# Designing a minibinder for a UspA universal stress protein

The target is a nucleotide-binding universal stress protein of the UspA family, from Thalassobacillus.

Target sequence: MVKKYVVPVDGSEHSLRALDYAAKLARENGNRILLVNVQPLFDTYNTHRVFTNEEIEAQQEKAANEAIALADEHLKSVPVSVETRKMVGKIAPAICEVADEDDIEGVIMGSRGRGALRGAILGSISYSVLHSAKVPVTIVP

Starting minibinder, 64 residues: MEWRATLEEGGDAVVREDPSVYELFVHLRDPDGRELPVVADYDPDDLVDPVSVGEFFLRIYLAR

Here is the predicted structure of the unmutated complex.
């Protein structure tokens, strides 16, 4: 049975290096890549006072598509099968929810994303996914 | 603690943690550097990068 690697992408260099590693593994074993982008919900009082749901949703869609386009361009010449999942919600829980599906081999993700604290070995998202996921998680430096 | 976001196409935002209420607040800034009233807020436990959040809301604002 063909399985999938969940690869969260946020447009950062770390996420793209993780994607390269996932593509290498997927080619070797015939697995697929499931690209995941999660946009924050921003469902708060002050935000809805100032911005309409339509404005927030449009920017969520735009930001998700930009991150995915970078990942697609990165894999342009690589012969791997790719699926895409765009989600809105809390980032680490959403990743773990996808990872809990039946055909998931594991999660492959960068050690840090776009906002890793200076000096930190792991970003907050990757640390949280490691803590909560029920499948193997590979952290790519 | 505070973070600043700017875009090449323009705009200036500050994201600031308020220690009294455990929230991150997003403000836009005018050309004089004066901070305008809060335009958005979010939960620090969502673990979203503050600079990226500032950029997010700047892009909505500039699209208007």
């Amino acid at each position: 049975m063909v399985k999938k690697y969940v690869v969260p992408v946020d447009g950062s260099e770390h996420s793209l290096r993780a994607l390269d590693y996932a593509a290498k593994l997927a080619r070797e074993n015939g697995n697929r890549i499931l690209l995941v982008n999660v946009q924050p919900l921003f469902d708060t009082y002050n935000t809805h006072r100032v911005f309409t749901n339509e404005e927030i949703e449009a920017q969520q869609e735009k930001a998700a598509n930009e991150a995915i386009a970078l990942a697609d361009e990165h894999l342009k010449s690589v012969p791997v099968s790719v699926e895409t999942r765009k989600m809105v919600g809390k980032i680490a829980p959403a990743i773990c929810e996808v990872a809990d599906e039946d055909d998931i081999e594991g999660v492959i993700m960068g050690s840090r994303g776009r906002g890793a604290l200076r000096g930190a070995i792991l970003g907050s998202i990757s640390y949280s996914v490691l803590h909560s996921a029920k499948v193997p998680v590979t952290i790519v430096p | 603690m505070e973070w600043r976001a700017t875009l090449e196409e323009g705009g200036d935002a500050v994201v600031r943690e308020d220690p009294s209420v455990y929230e991150l607040f997003v403000h836009l800034r005018d050309p004089d550097g004066r901070e305008l009233p809060v335009v958005a807020d979010y939960d620090p436990d969502d673990l979203v990068d503050p600079v990226s959040v500032g950029e997010f809301f700047l892009r909505i604002y500039l699209a208007r």

The site consists mostly of helices and loops. It includes a stretch from target Gln39 to Glu66, with further patches around Lys90, Arg114 and Ser124.

All structures and binding outcomes here are computed predictions, not measurements. Each variant is made from and compared with the current lead, initially the starting design.

## 1. Asp46Ile and Ile60Phe

Q: Binder loop residue Asp46 grazes target Lys90 and Ile125, while helix residue Ile60 rests against target Phe51, Glu55, Ile56 and Gln59. What do these mutations do?

A: They are expected to hurt greatly. No reliable binding arrangement emerges. Phenylalanine may crowd its neighbours, but either mutation could be responsible.

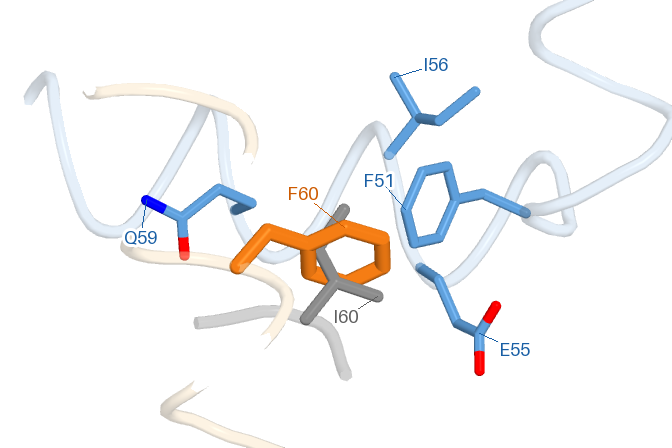
Ile60Phe, with the old side chain gray, the new one orange, and target Phe51, Glu55, Ile56 and Gln59 blue. These views use one predicted model apiece and draw its polar contacts as dashes; the text counts only contacts that most of the models share.

## 2. Glu55His and Phe56Ile

Q: On the binder helix, Glu55 forms a salt bridge with target Arg114, and Phe56 contacts target Phe42, Ile56, Gln59 and Gln60. How does replacing both fare?

A: The variant underperforms in silico. Histidine finds no lasting partner, and isoleucine meets only target Pro40 and Phe42. Contacts along the binder's fourth strand also rearrange. Losing a charge pair and a broad aromatic surface plausibly explains the decline.

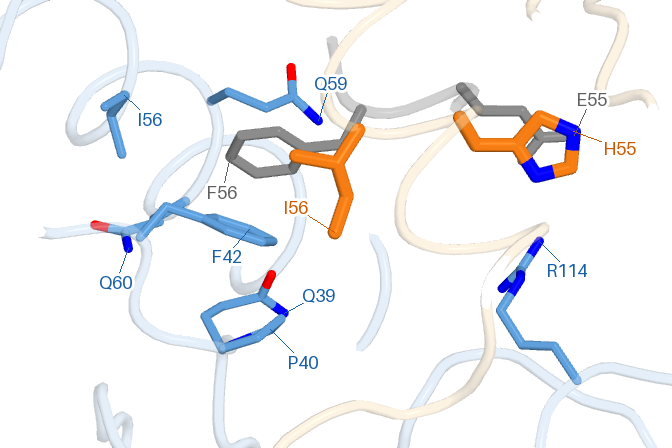
Phe56Ile and Glu55His, with target Pro40, Phe42, Ile56 and Arg114.

## 3. Ser52Arg and Phe56Leu

Q: Binder Ser52 hydrogen-bonds to target Arg114, a helical turn from where binder Phe56 meets target Phe42 and Ile56. What follows from changing both?

A: A large loss is predicted. The binder shifts, with arginine reaching target Ile91 and the backbone of target Val38, while leucine misses target Ile56. Repulsion from target Arg114 may contribute.

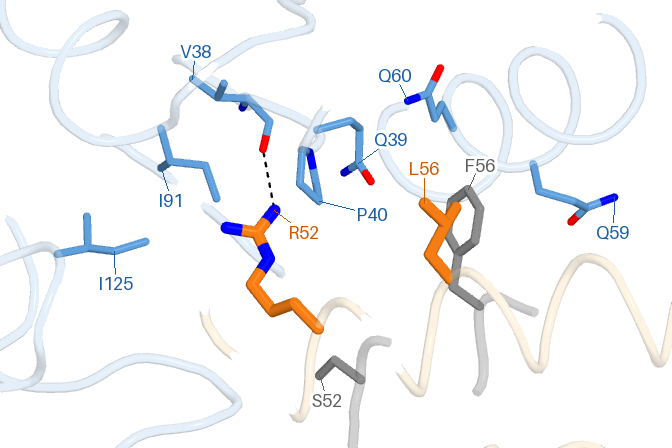
Phe56Leu and Ser52Arg, with target Val38, Gln59, Gln60 and Ile91.

## 4. Val53Ser and Arg59Gln

Q: Binder helix residues Val53 and Arg59 touch target Phe42 and Gln59, respectively. How do neutral polar replacements perform?

A: They underperform badly in silico, leaving the binder's placement uncertain. Serine probably makes a poorer partner for an aromatic ring, though its effect is not isolated.

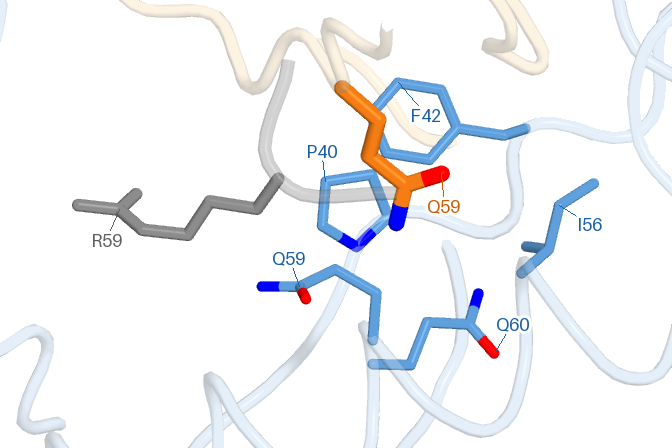
Arg59Gln laid onto the earlier pose, with target Phe42, Ile56 and Gln59.

## 5. Val39Trp and Phe57Ser

Q: Val39, on the binder's fourth strand, contacts target Val50 and Phe51. Phe57, on its helix, contacts target Phe42, Thr47 and Phe51. What if one grows and the other shrinks?

A: This is expected to hurt severely, and no dependable complex is predicted. Serine likely leaves a hydrophobic gap that tryptophan cannot fill from the strand.

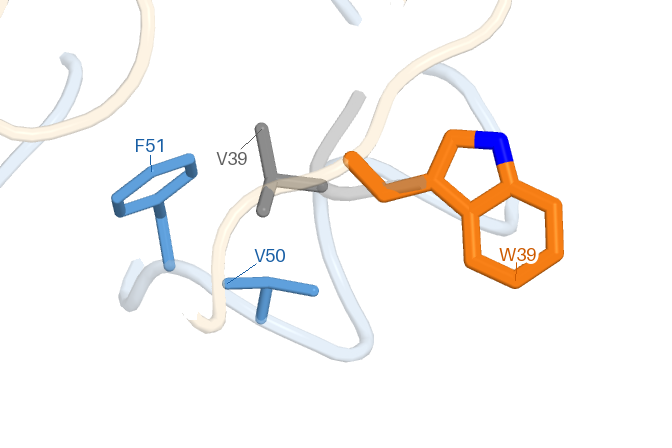
Val39Trp laid onto the earlier pose, with target Val50 and Phe51.

## 6. Ala40Val and Val53Thr

Q: Binder strand residue Ala40 lies against target Thr47, and binder Val53 against target Phe42. Do these substitutions matter?

A: The variant falls far below the current lead in silico, with no trustworthy placement. Valine may be too bulky at position 40, or threonine's hydroxyl may be costly to bury.

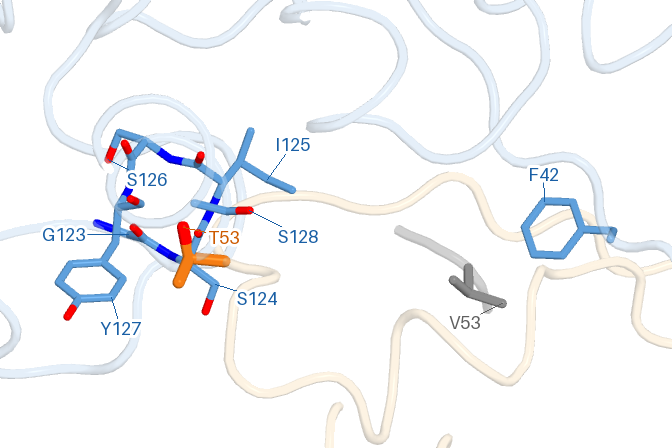
Val53Thr overlaid on the earlier pose, with target Phe42, Ser124 and Ile125.

## 7. Leu47Phe and Asp49Leu

Q: In the binder loop preceding the helix, Leu47 touches target Ser124 and Ile125, and Asp49 touches target Arg114 and Gly115. What does a more hydrophobic loop do?

A: It is expected to hurt greatly, and the new contacts are uncertain. Removing a negative charge beside target Arg114 is one possible cause, and the added ring another.

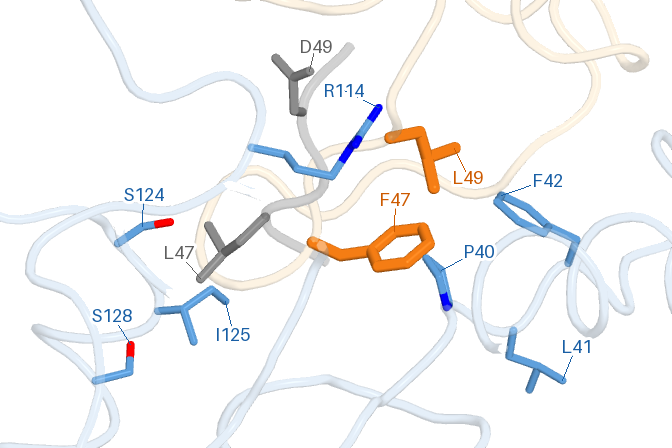
Leu47Phe and Asp49Leu, with target Phe42, Arg114, Ser124 and Ile125.

## 8. Val39Ile and Arg59Lys

Q: Binder Val39 meets target Val50 and Phe51, and binder Arg59 meets target Gln59. How do two conservative mutations fare?

A: The pair underperforms in silico. Isoleucine only brushes target Asn46 and Val50, while lysine keeps target Gln59 and adds a salt bridge to Glu66. Binder Ala40 and Leu47 lose target Thr47 and Ser124, respectively. The lost packing seems to outweigh the new charge pair.

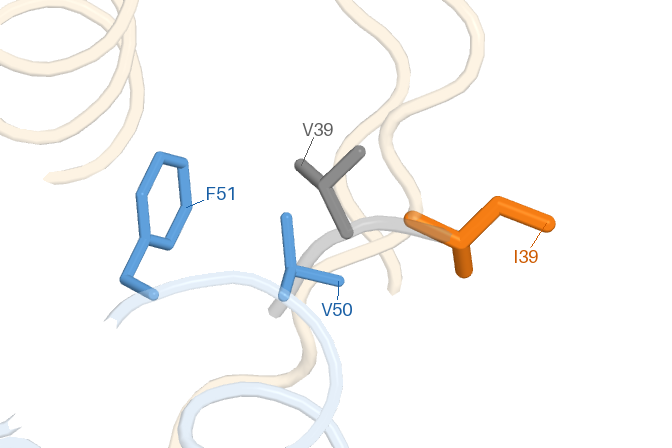
Val39Ile, with target Val50 and Phe51.

## 9. Val38Phe and Asp49Ile

Q: Binder strand residue Val38 skims target Asn46 and Val50, while binder Asp49 adjoins target Arg114 and Gly115. What happens with larger nonpolar residues?

A: Predicted binding suffers heavily, and the binder has no convincing position. Losing the aspartate may matter, as may crowding by the new ring.

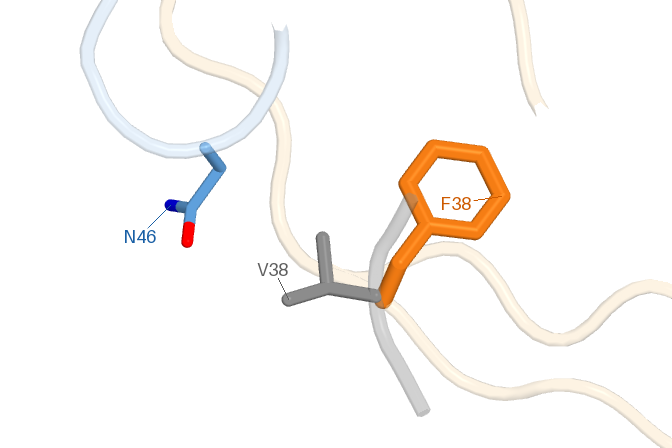
Val38Phe overlaid on the earlier pose, with target Asn46.

## 10. Glu23Gln and Leu47Pro

Q: Glu23, on the binder's third strand, has no regular target partner, whereas binder Leu47 contacts target Ser124 and Ile125. What do glutamine and proline bring?

A: They are expected to help, and this variant becomes the current lead. Glutamine grazes target Asn46, and proline retains target Ser124. Binder Leu28 now meets target Phe51, while binder Leu36 and Val38 cover target Val50 and Phe51. Binder Val39 moves to target Asn46, and Ala40 leaves target Thr47.

Proline may stiffen the loop in a useful shape, but neither mutation is tested alone. Similar strand contacts appear in variants 2 and 3, so these do not guarantee a gain.

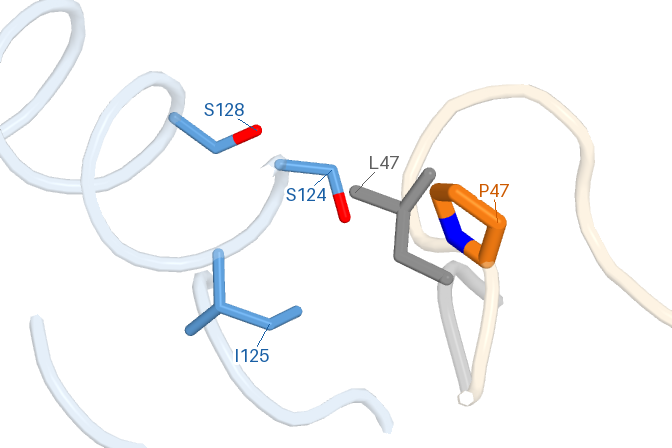
Leu47Pro, with target Ser124, Ile125 and Ser128.

## 11. Val38Leu and Val53Thr

Q: Binder Val38 now sits against target Val50 and Phe51, and binder Val53 still meets target Phe42. How does changing both turn out?

A: The variant underperforms sharply in silico and cannot be placed reliably. A polar residue at position 53 again accompanies a large loss, suggesting that target Phe42 prefers a nonpolar neighbour.

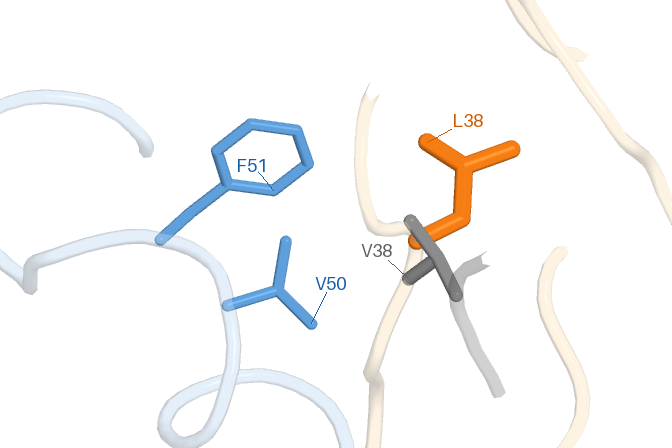
Val38Leu laid onto the earlier pose, with target Val50 and Phe51.

## 12. Val39Ile and Val48Leu

Q: Binder Val39 touches target Asn46, and binder loop residue Val48 touches target Pro40. What does one extra carbon in each do?

A: The variant outperforms the current lead in silico and replaces it. Isoleucine keeps target Asn46 and adds a backbone hydrogen bond to Thr47. Leucine spans target Pro40 and Phe42, plausibly burying more hydrophobic surface, although binder Arg59 now approaches the like-charged target Lys62. Val39Ile also features in the loss in variant 8, so its surroundings or companion mutation probably matter.

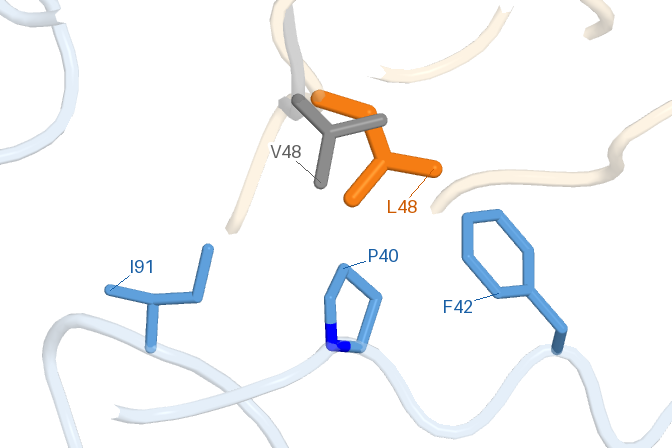
Val48Leu, with target Pro40, Phe42 and Ile91.

## 13. Val38Leu and Val53Thr

Q: Binder Val38 still contacts target Val50 and Phe51, and binder Val53 target Phe42. How does this pair behave in the new background?

A: Again it is expected to hurt greatly, with no credible complex. The added contacts of variant 12 apparently cannot compensate.

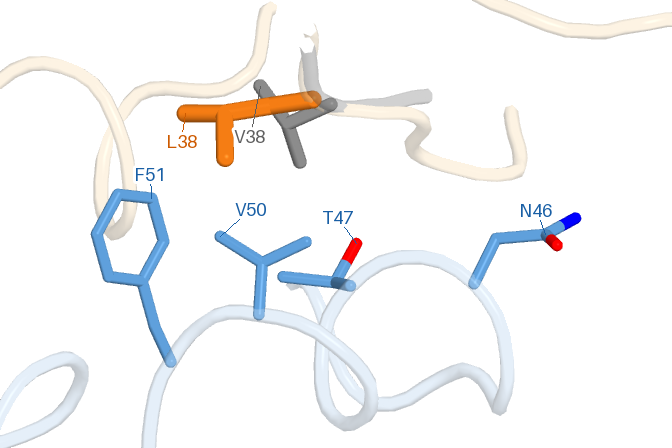
Val38Leu overlaid on the earlier pose, with target Asn46, Thr47, Val50 and Phe51.

## 14. Asp49Val and Arg59Lys

Q: Binder Asp49 hydrogen-bonds to the backbone of target Gly115, and binder Arg59 lies against target Gln59, near Lys62. What comes of replacing them?

A: Performance drops steeply in silico, and the binding arrangement is unresolved. Valine's side chain cannot accept that hydrogen bond, a plausible cause, though lysine may also contribute.

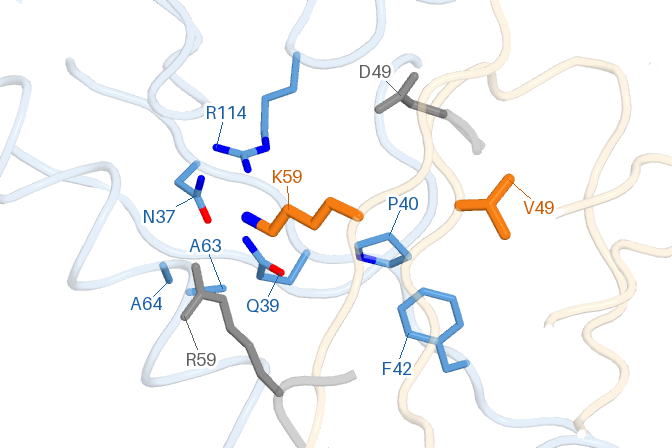
Arg59Lys and Asp49Val laid onto the earlier pose, with target Pro40, Phe42 and Arg114.

## 15. Asp32Glu and Val38Leu

Q: Binder loop residue Asp32 makes no persistent target contact, while binder Val38 covers target Val50 and Phe51. What if both lengthen?

A: Predicted binding is essentially unchanged, so the current lead stays. Glutamate remains unpaired and leucine keeps both partners, though binder Ile39 loses its backbone hydrogen bond. Leucine can therefore fit, pointing suspicion toward Val53Thr in variants 11 and 13.

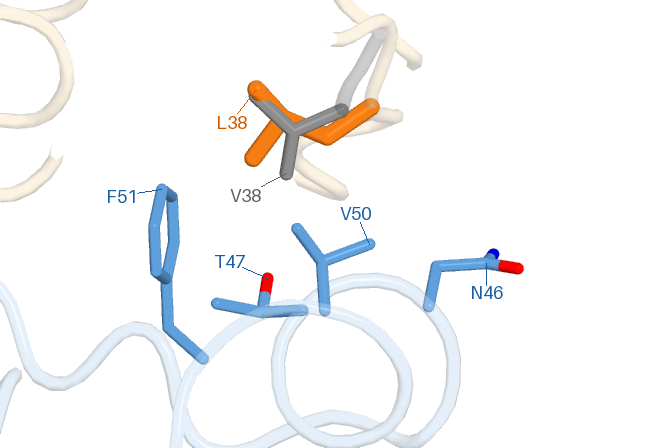
Val38Leu, with target Asn46, Thr47, Val50 and Phe51.

## 16. Tyr22His and Gly54Ala

Q: Neither Tyr22, on the binder's third strand, nor Gly54, on its helix, consistently touches the target. Does mutating them have an effect?

A: The variant is about level in silico and is not kept. Neither new residue engages the target, which probably explains the result despite small contact changes elsewhere.

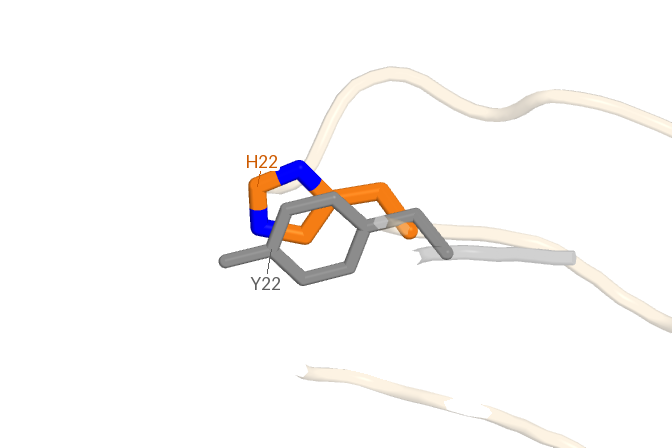
Tyr22His, with no target residue near enough to draw.

## 17. Met1Gly and Val38Leu

Q: The binder's terminal Met1 has no stable target partner, and its Val38 meets target Val50 and Phe51. How does this combination fare?

A: It underperforms by a wide margin in silico, without a reliable placement. The contacts do not explain the contrast with variant 15, and Val38Leu cannot be assumed harmless.

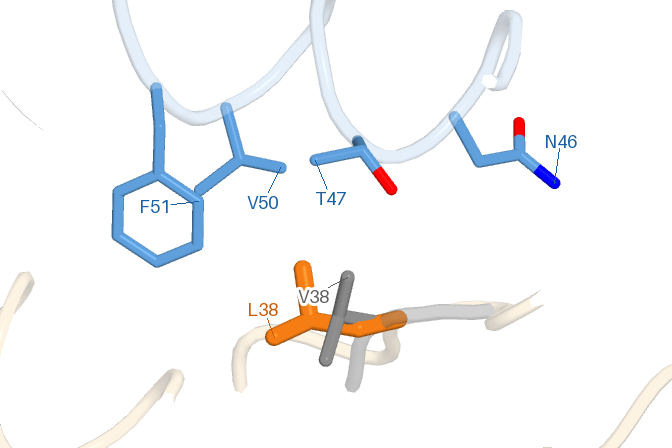
Val38Leu beside target Asn46, Thr47, Val50 and Phe51.

## 18. Leu28Trp and Arg64Asn

Q: Binder strand residue Leu28 and terminal Arg64 both touch target Phe51. The arginine also pairs with target Glu55 and hydrogen-bonds to the backbone of target Val50. What do the replacements do?

A: They are expected to hurt severely, and no clear interface emerges. Asparagine lacks arginine's reach and charge, while tryptophan may crowd target Phe51.

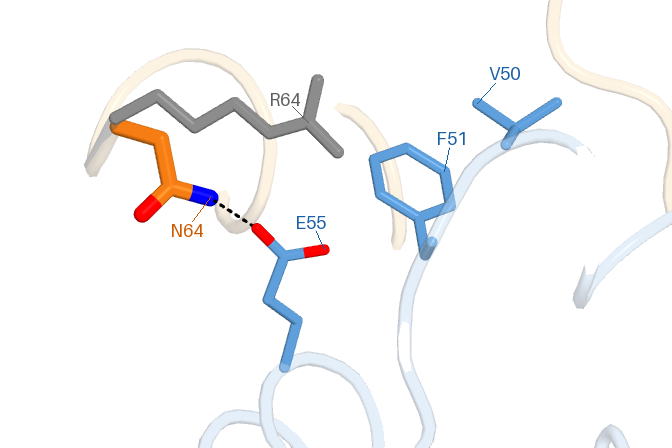
Arg64Asn, with target Val50, Phe51 and Glu55.

## The final design and what the predictions favor

Variant 12 is the best overall and far outperforms the start in silico. It carries Glu23Gln, Val39Ile, Leu47Pro and Val48Leu.

Final sequence: MEWRATLEEGGDAVVREDPSVYQLFVHLRDPDGRELPVIADYDPDDPLDPVSVGEFFLRIYLAR

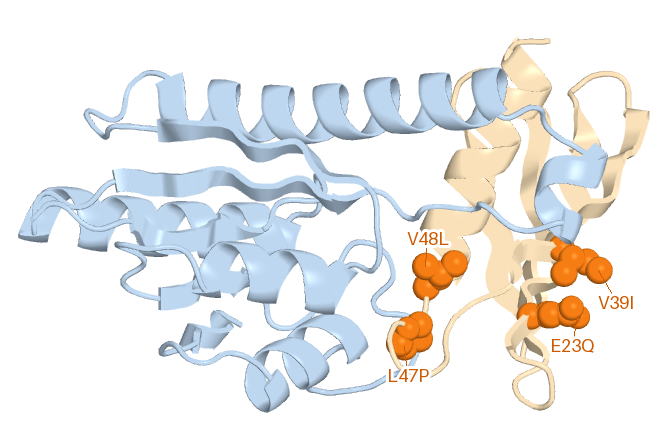
The final complex, with the target pale blue, the binder pale orange and the side chains that differ from the start as orange spheres.

The predictions favor closely fitted hydrophobic cover for target Phe42 and Phe51. Binder Ala40, Leu48, Val53 and Phe56 surround the first; Leu28, Leu36, Val38 and Ile60 meet the second; and Phe57 bridges both. Proline at binder position 47 and isoleucine at 39 belong to the favored combinations.

Around this core, the predictions favor matched polar partners: binder Asp41 with target Thr44 and Asn46, binder Asp46 with the backbone of target Ile91 and Ala92, and binder Asp49 with that of target Gly115. Salt bridges join binder Glu55 to target Arg114 and binder Arg64 to target Glu55.

They disfavor binder variants with polar residues at 53, hydrophobic residues at 49, smaller replacements for Phe56 or Phe57, or new aromatic bulk at 28, 38, 39, 47 or 60. Because every mutation comes paired with another, these preferences are inferences, best supported at 49 and 53, where the pattern repeats with different partners.